# A helical minibinder for a nucleoside hydrolase

A tryptophan stands out on this stretch of the target, an inosine/uridine-preferring nucleoside hydrolase. Its broad ring lies at the end of a helix, near a patch of leucines, valines and alanines and a proline-bearing loop. The binder is a 64-residue miniprotein with two helices.

Target sequence: MTLMQFSRQFIRGALLLSILSSAAVQAAEKRDLIIDTDPGADDVVALLLALASPEELNVMAITTVAGNVRLDKTSRNARLAREWAGREEVPVYAGAPKPLVRTPIYAENVHGQEGLPGVPVHEPAKGLADGNAVDYLIRTLSKAKPHSITIAMLGPQTNLALALVQAPEITQGIKEVVVMGGGAFQRR

Starting binder: SQRETIKYFKDILKKMLETLEEELEEANENGGDEADEEEKKILKSFIKVVKRLIKRFDKLEAEL

The two are predicted to dock like this:
């Protein structure tokens, strides 16, 4: 275990901690949250923390994207995290098979088939939700109360980008987009 | 194995808890600093969540 590896996991956890403390400190209602993610191991801790914070966060759905590993593996890893957290009622929608934004050349090649530490030995019991993540985002954000839904983007932003190209009006449902996967925090 | 994967994440959570508890102890020793009261609330909330996860993972490990 290297110090840099530990720091990345803390940085991703700090993003969700920031969302969590904003809700707790402001005495606001629970934050409605969609988590868009490409788990590998680094995203799993963030998923666990969010799913274990039901007093502060209403995780409406997890949407997956290809990134650190292929989409079938990111989707399986999200379903594993959900199962470990005991939150199988939260739907997982599989999304875009390729990242829209180019990743650093060697990050994906170095990680290869590494999804999770150790050797995963079982298929999670609860499957994917029907339909894809892009359609879910469009449907949900278009019908949401104005500026009510936070989207945490832990990996490539492909699903939201595709949703916005198809249905730019869905911005009406977005309260905040918090980006971590390819850069620093962003407000929108 | 599933046991190894569960232990891996549990070890990360335990190290996270140690770090958070050290940060809270340091904030408590600053004493009387109004700026630190909001930070303490954040730390305590995060510690609560991490402890919940560790208990969950203890249970998962025991079921193997």
């Amino acid at each position: 275990m290297t110090l840099m590896q530990f720091s990345r996991q803390f940085i991703r956890g700090a993003l969700l901690l920031s969302i969590l403390s904003s809700a707790a400190v402001q005495a606001a209602e629970k934050r409605d949250l969609i988590i868009d993610t490409d788990p590998g191991a680094d995203d799993v801790v963030a998923l666990l923390l969010a799913l274990a914070s039901p007093e502060e966060l209403n995780v409406m759905a997890i949407t997956t994207v290809a990134g650190n590993v292929r989409l079938d593996k990111t989707s399986r890893n999200a379903r594993l995290a959900r199962e470990w957290a005991g939150r199988e009622e939260v739907p997982v929608y599989a999304g875009a098979p390729k990242p829209l934004v180019r990743t650093p050349i060697y990050a994906e090649n170095v990680h290869g088939q590494e999804g999770l530490p150790g050797v995963p030995v079982h298929e999670p019991a609860k499957g994917l939700a029907d339909g894809n993540a892009v359609d879910y985002l469009i449907r949900t954000l278009s019908k949401a109360k104005p500026h009510s839904i936070t989207i945490a983007m832990l990996g490539p932003q492909t699903n939201l980008a595709l949703a916005l190209v198809q249905a730019p009006e869905i911005t009406q449902g977005i309260k905040e987009v918090v980006v971590m996967g390819g850069g620093a925090f962003q407000r929108r | 194995s599933q046991r190894e994967t569960i232990k891996y994440f549990k070890d990360i959570l335990k190290k996270m808890l140690e770090t958070l508890e050290e940060e809270l102890e340091e904030a408590n020793e600053n004493g009387g600093d109004e700026a630190d009261e909001e930070e303490k609330k954040i730390l305590k909330s995060f510690i609560k969540v991490v402890k919940r996860l560790i208990k969950r993972f203890d249970k998962l490990e025991a079921e193997l």

All the complexes here are computer models, and every outcome is a prediction drawn from them rather than a measurement. Each candidate is made from, and compared with, the working design, meaning the best binder so far.

## Around the target's tryptophan

The first candidate, Q2M, scores below the starting design. The binder's Q2 lies against target V121 and H122 and hydrogen-bonds to the histidine. Methionine keeps touching H122 and reaches the tryptophan, W84, but gives up V121 and the hydrogen bond. This suggests that a polar tip suits the spot better than extra nonpolar contact.

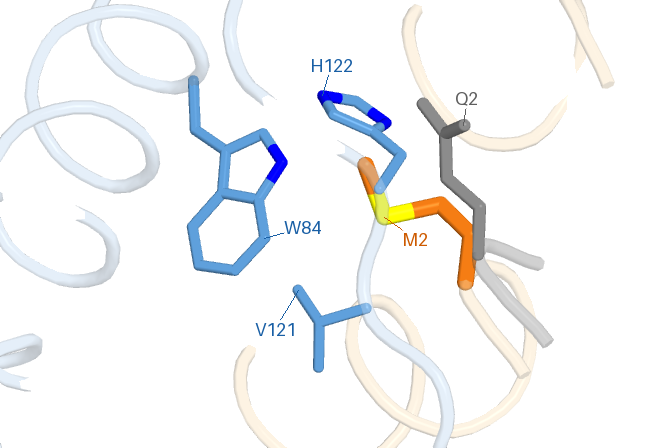
Q2M near target W84, V121 and H122, with the old side chain in gray, the new one in orange and target residues in blue. In every panel, a dashed line is a polar contact in that particular model; the text follows the consensus of the predictions, so the two can differ.

Y8E+L53A+L60F is predicted to be severely damaging. In the working design, binder Y8 hydrogen-bonds to target Q9 and leans on P117, binder L53 covers target L48, L49 and A52, and binder L60 meets W84. The candidate cannot be placed reliably. Shrinking L53 and putting a charge beside P117 could both hurt, but their effects cannot be separated.

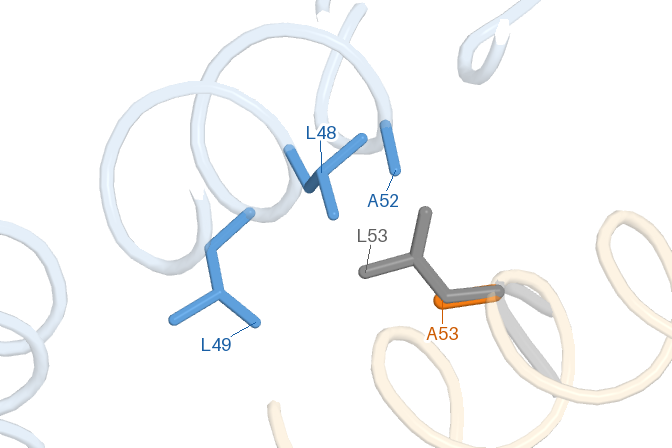
L53A, laid onto the earlier design's pose, with target L48, L49 and A52.

For S1L+F9H+F46P, the predicted effect is strongly negative. Binder F9 sits among target A41, V44, V45, W84 and L116. The more polar histidine keeps only V44 and W84 from that set, and hydrogen-bonds to target Q9. The binder's new L1 merely grazes the target's loop, while P46 loosens the contact with target L17 and may distort its own helix.

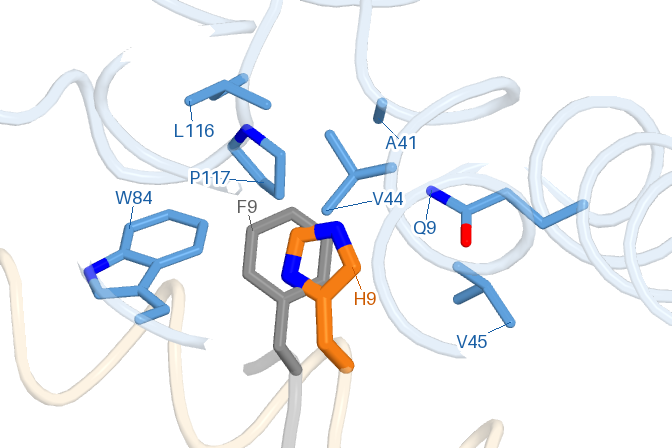
F9H with target Q9, A41, V44, V45, W84, L116 and P117.

Y8H+F46W+R52F also scores far below the working design. Histidine preserves the contacts of binder Y8, and tryptophan adds target S21 to the existing L17 contact. The clearest loss is at binder R52, whose hydrogen bond to the target's A52 backbone and salt bridge with E55 give way to simple contact with A52. Phenylalanine can make neither bond, which may explain part of the drop.

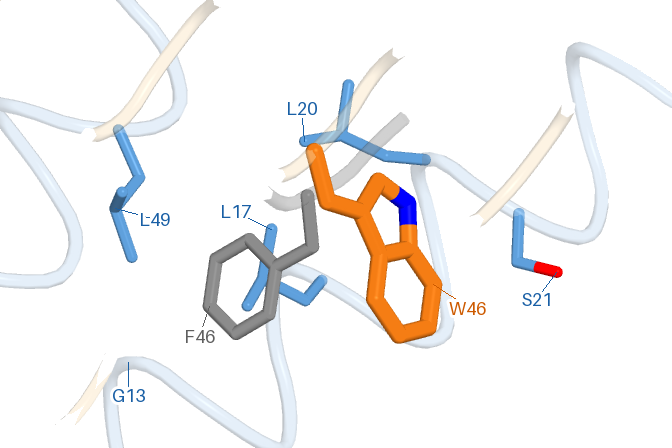
F46W with target G13, L17, L20, S21 and L49.

On its own, F9N is predicted to diminish binding sharply. The model finds no dependable placement for the binder. Asparagine is small and polar, a poor substitute for a ring surrounded by target valines, leucine and tryptophan. Together with the histidine variant, this suggests that the pocket needs nonpolar bulk.

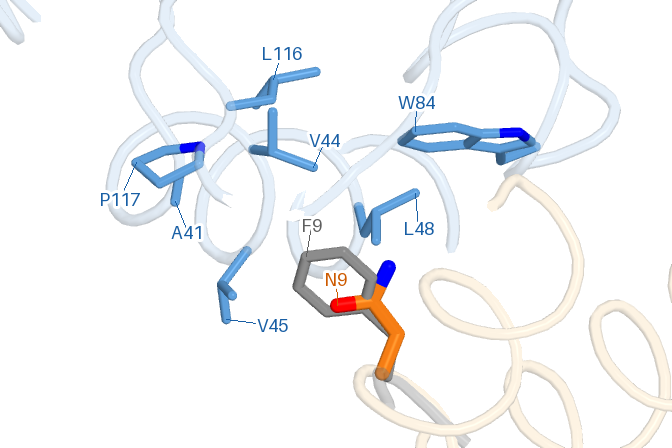
F9N with target A41, V44, V45, L48, W84, L116 and P117.

## Along the binder's first helix

Y8P+I12L+M16F is predicted to be very harmful, and leaves the pose uncertain. Before the change, binder I12 rests on target V45, and binder M16 on target F10 and L49. Both replacements stay hydrophobic but differ in shape. Proline removes the ring at binder position 8 and also tends to break helices, making it a plausible, though unproven, culprit.

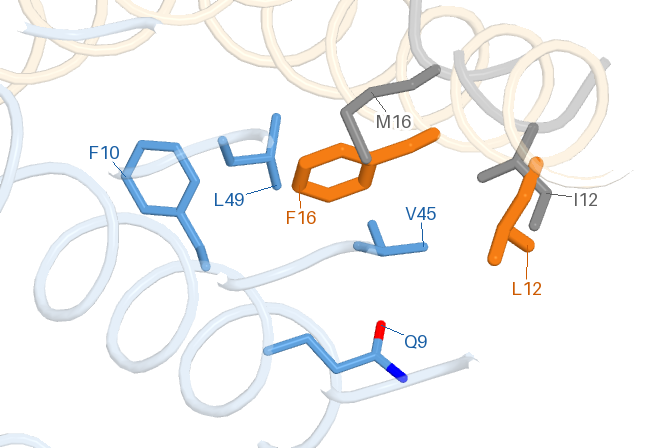
M16F and I12L with target Q9, F10, V45 and L49.

The next candidate, Y8F+K15R+L53I, scores far lower than the working design. These look like mild swaps, yet no trustworthy pose emerges. Binder Y8 loses the hydroxyl available to bond with target Q9, and isoleucine brings a branch close to the backbone where L53 meets the target's leucines. Binder K15 only brushed target F6. The old contacts do not readily explain so large a fall.

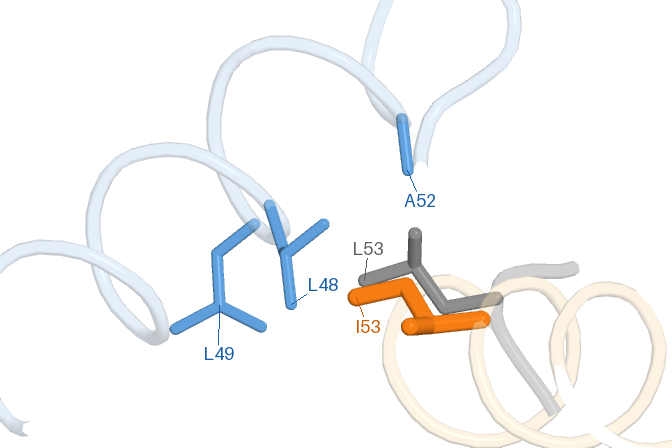
L53I with target L48, L49 and A52.

With S1L+T5Y+I12Q, the predicted effect is again heavily negative, and the binder's position is unresolved. Its small T5 had fitted against target W84 while hydrogen-bonding to the P117 backbone. Tyrosine may be too large for that space, and glutamine puts a polar group where binder I12 met target V45. Binder S1 had little contact to lose.

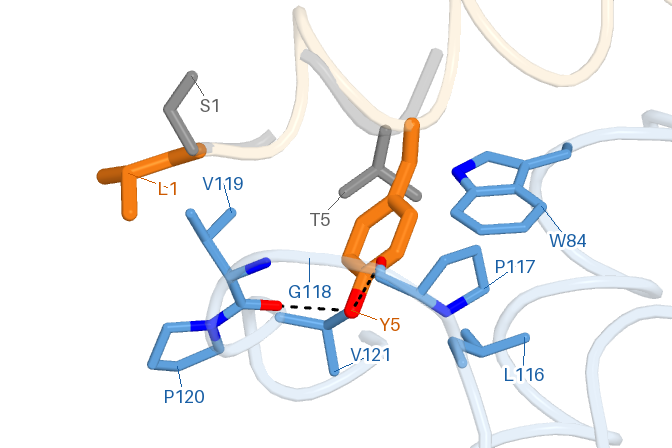
T5Y and S1L with target W84 and the loop from L116 to V121.

Y8W+F46L+V50K is predicted to be highly damaging. The mutations enlarge the ring beside target P117, trim the side chain on target L17, and introduce a charge where binder V50 skims target L49. Lysine could be unwelcome so near a hydrophobic patch, but without a credible pose the cause remains open.

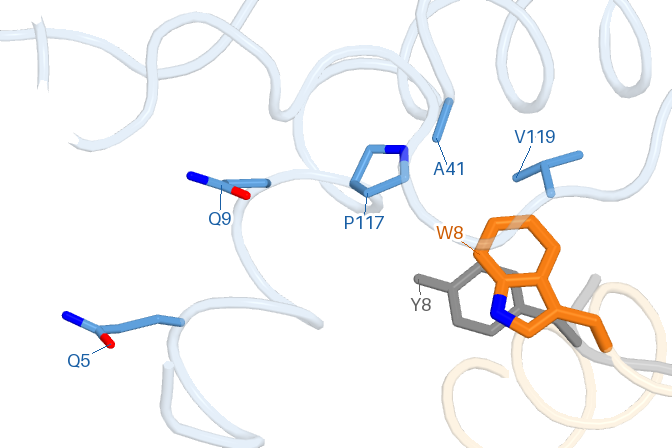
Y8W with target Q5, Q9, A41, P117 and V119.

## The edges of the interface

The single mutation F46E is predicted to be advantageous, and it enters the working design. The binder's phenylalanine had touched target L17, whereas the glutamate has no consistent partner, so direct contacts do not explain the gain. A negative charge may suit the neighborhood of target R8 and R12, though no steady salt bridge appears at this stage.

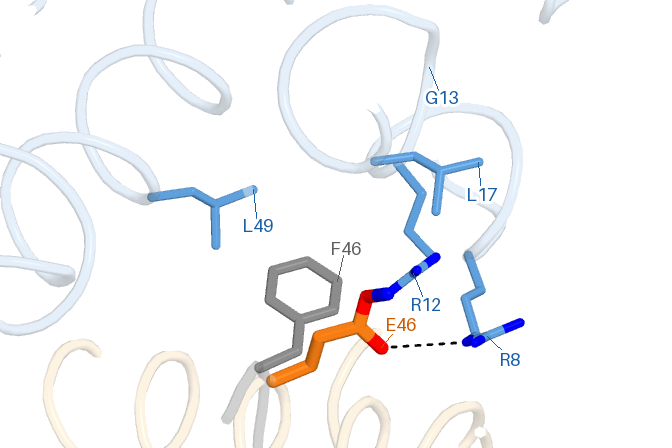
F46E with target R8, R12, G13, L17 and L49.

Q2E+L20A+S45M is predicted to boost binding further, and all three mutations are carried forward. Binder E2 hydrogen-bonds to both the side chain and the backbone of target H122. Binder M45 trades serine's hydrogen bond with target E56 for contact with L15, I19 and E56, while binder A20 only grazes target R8.

The pose shifts too, bringing binder T5 to target V121, binder I12 to target L3, and binder M16 to target M4. The gain may come from the new polar bonds, the added nonpolar contact or the repositioning, and no single mutation can claim it.

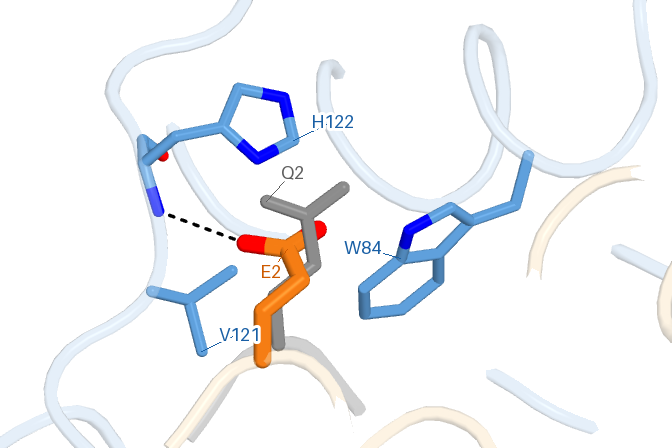
Q2E with target W84, V121 and H122.

Y8R+E23W+L43A scores below this updated working design. Binder Y8 now lies against target A41 and P117, and arginine retains only the latter. Tryptophan removes the salt bridge from binder E23 to target R8 and scarcely reaches target T2. Alanine gives up the contact between binder L43 and target R12. The pose moves and binder I12 loses target L3 and V45, so the cost is probably spread across the interface.

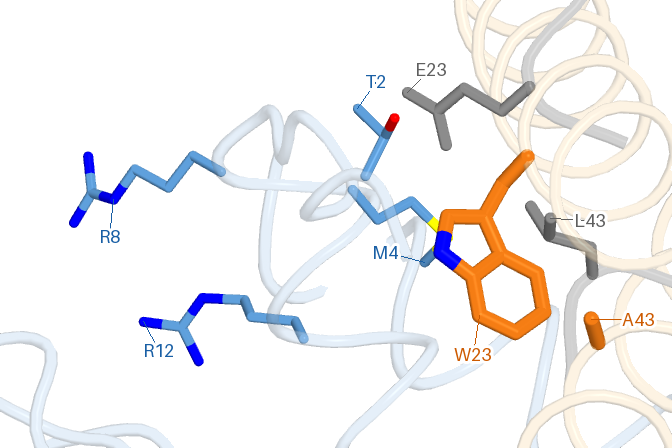
E23W and L43A with target T2, M4, R8 and R12.

## The nonpolar middle

Y8W+L13F+K48R is predicted to be tolerated, scoring about level with the working design, which stays unchanged. Binder W8 keeps target A41 and P117 and adds L3. Binder F13 reaches target L48, and binder R48 extends lysine's salt bridge with target E56 to E55 as well.

Elsewhere, binder F9 loses target A41 and binder I42 loses target L15, perhaps canceling the gains. Y8W fared much worse earlier, with different companions and a different parent, so tryptophan is not ruled out at this position.

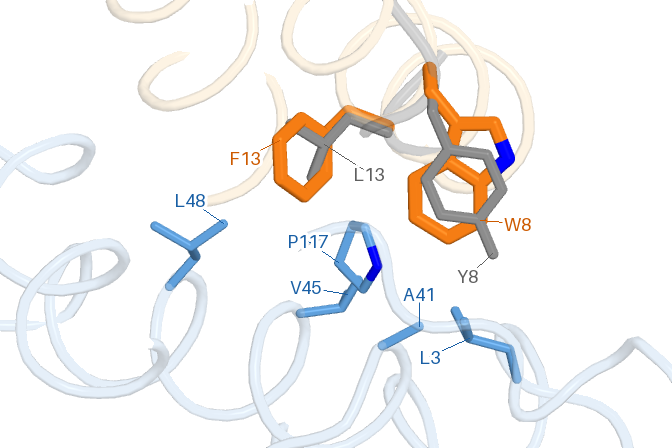
Y8W and L13F with target L3, A41, V45, L48 and P117.

The predicted effect of E23D+L53I+L60W is strongly negative. The shorter binder D23 pairs with target R12 in place of R8, binder I53 loses target L49, and binder W60 still meets W84 as leucine did. Farther away, new contacts form, but binder E2 loses a hydrogen bond to target H122 and binder Y8 leaves target P117. Both candidates containing L53I fare badly, hinting that leucine's shape matters, although neither isolates it.

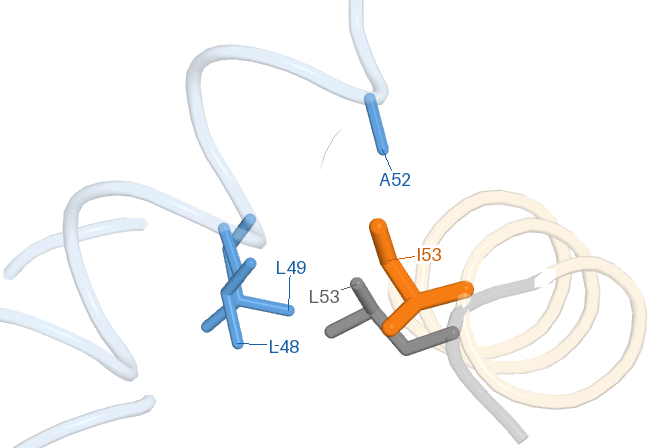
L53I with target L48, L49 and A52.

M16W+L53F+F57Y is predicted to be very harmful, with no reliable pose. Binder M16 had fitted against target M4, R8 and L49, while binder L53 and F57 shared target L48, with F57 also touching W84. Larger rings and an added hydroxyl may crowd this largely nonpolar region.

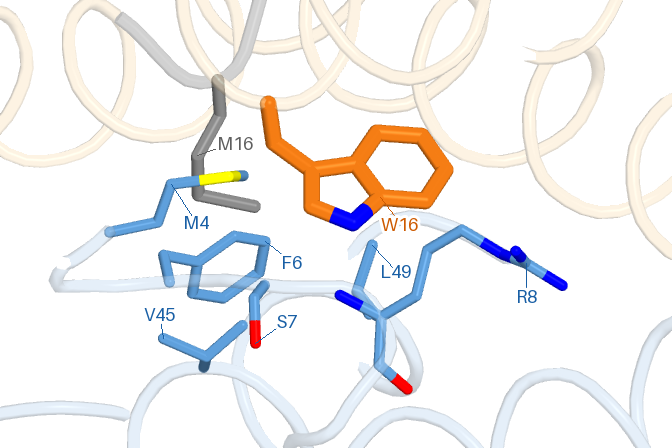
M16W with target M4, F6, S7, R8, V45 and L49.

## What the target wants

The best design overall carries Q2E+L20A+S45M+F46E. It scores far above the start, and its interface is modeled with confidence.

Final binder: SERETIKYFKDILKKMLETAEEELEEANENGGDEADEEEKKILKMEIKVVKRLIKRFDKLEAEL

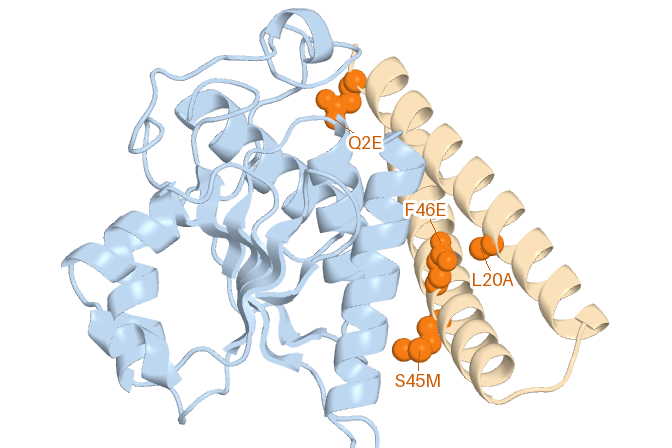
The final complex, with the target in pale blue, the binder in pale orange and side chains that differ from the start as orange spheres.

The predictions favor a hydrophobic center. The clearest case is binder F9, in the pocket formed by target A41, V44, V45, W84 and L116. Around it, binder I12, M16, V49, L53, F57 and L60 cover target V45, L48, L49, A52 and W84. Beside the target's P117, the models favor a small polar T5 and an aromatic residue at binder position 8. Binder I42 and M45 extend the nonpolar contact to target L15 and I19.

At the rim, they favor complementary polar groups. Binder E2 hydrogen-bonds to target H122. Binder E23 pairs with target R8, and in the final model binder E46 pairs with both R8 and R12. Binder K48 and R52 meet target E56 and E55 respectively, while binder R56 bonds to the backbone of target E83 and W84.

The predictions argue against a small polar residue at binder position 9 and against keeping phenylalanine at 46, and they prefer a polar residue to methionine at 2. More tentatively, since these mutations came in groups, they discourage helix prolines, replacing L53, enlarging T5 or M16, and exchanging salt bridges for aromatic rings.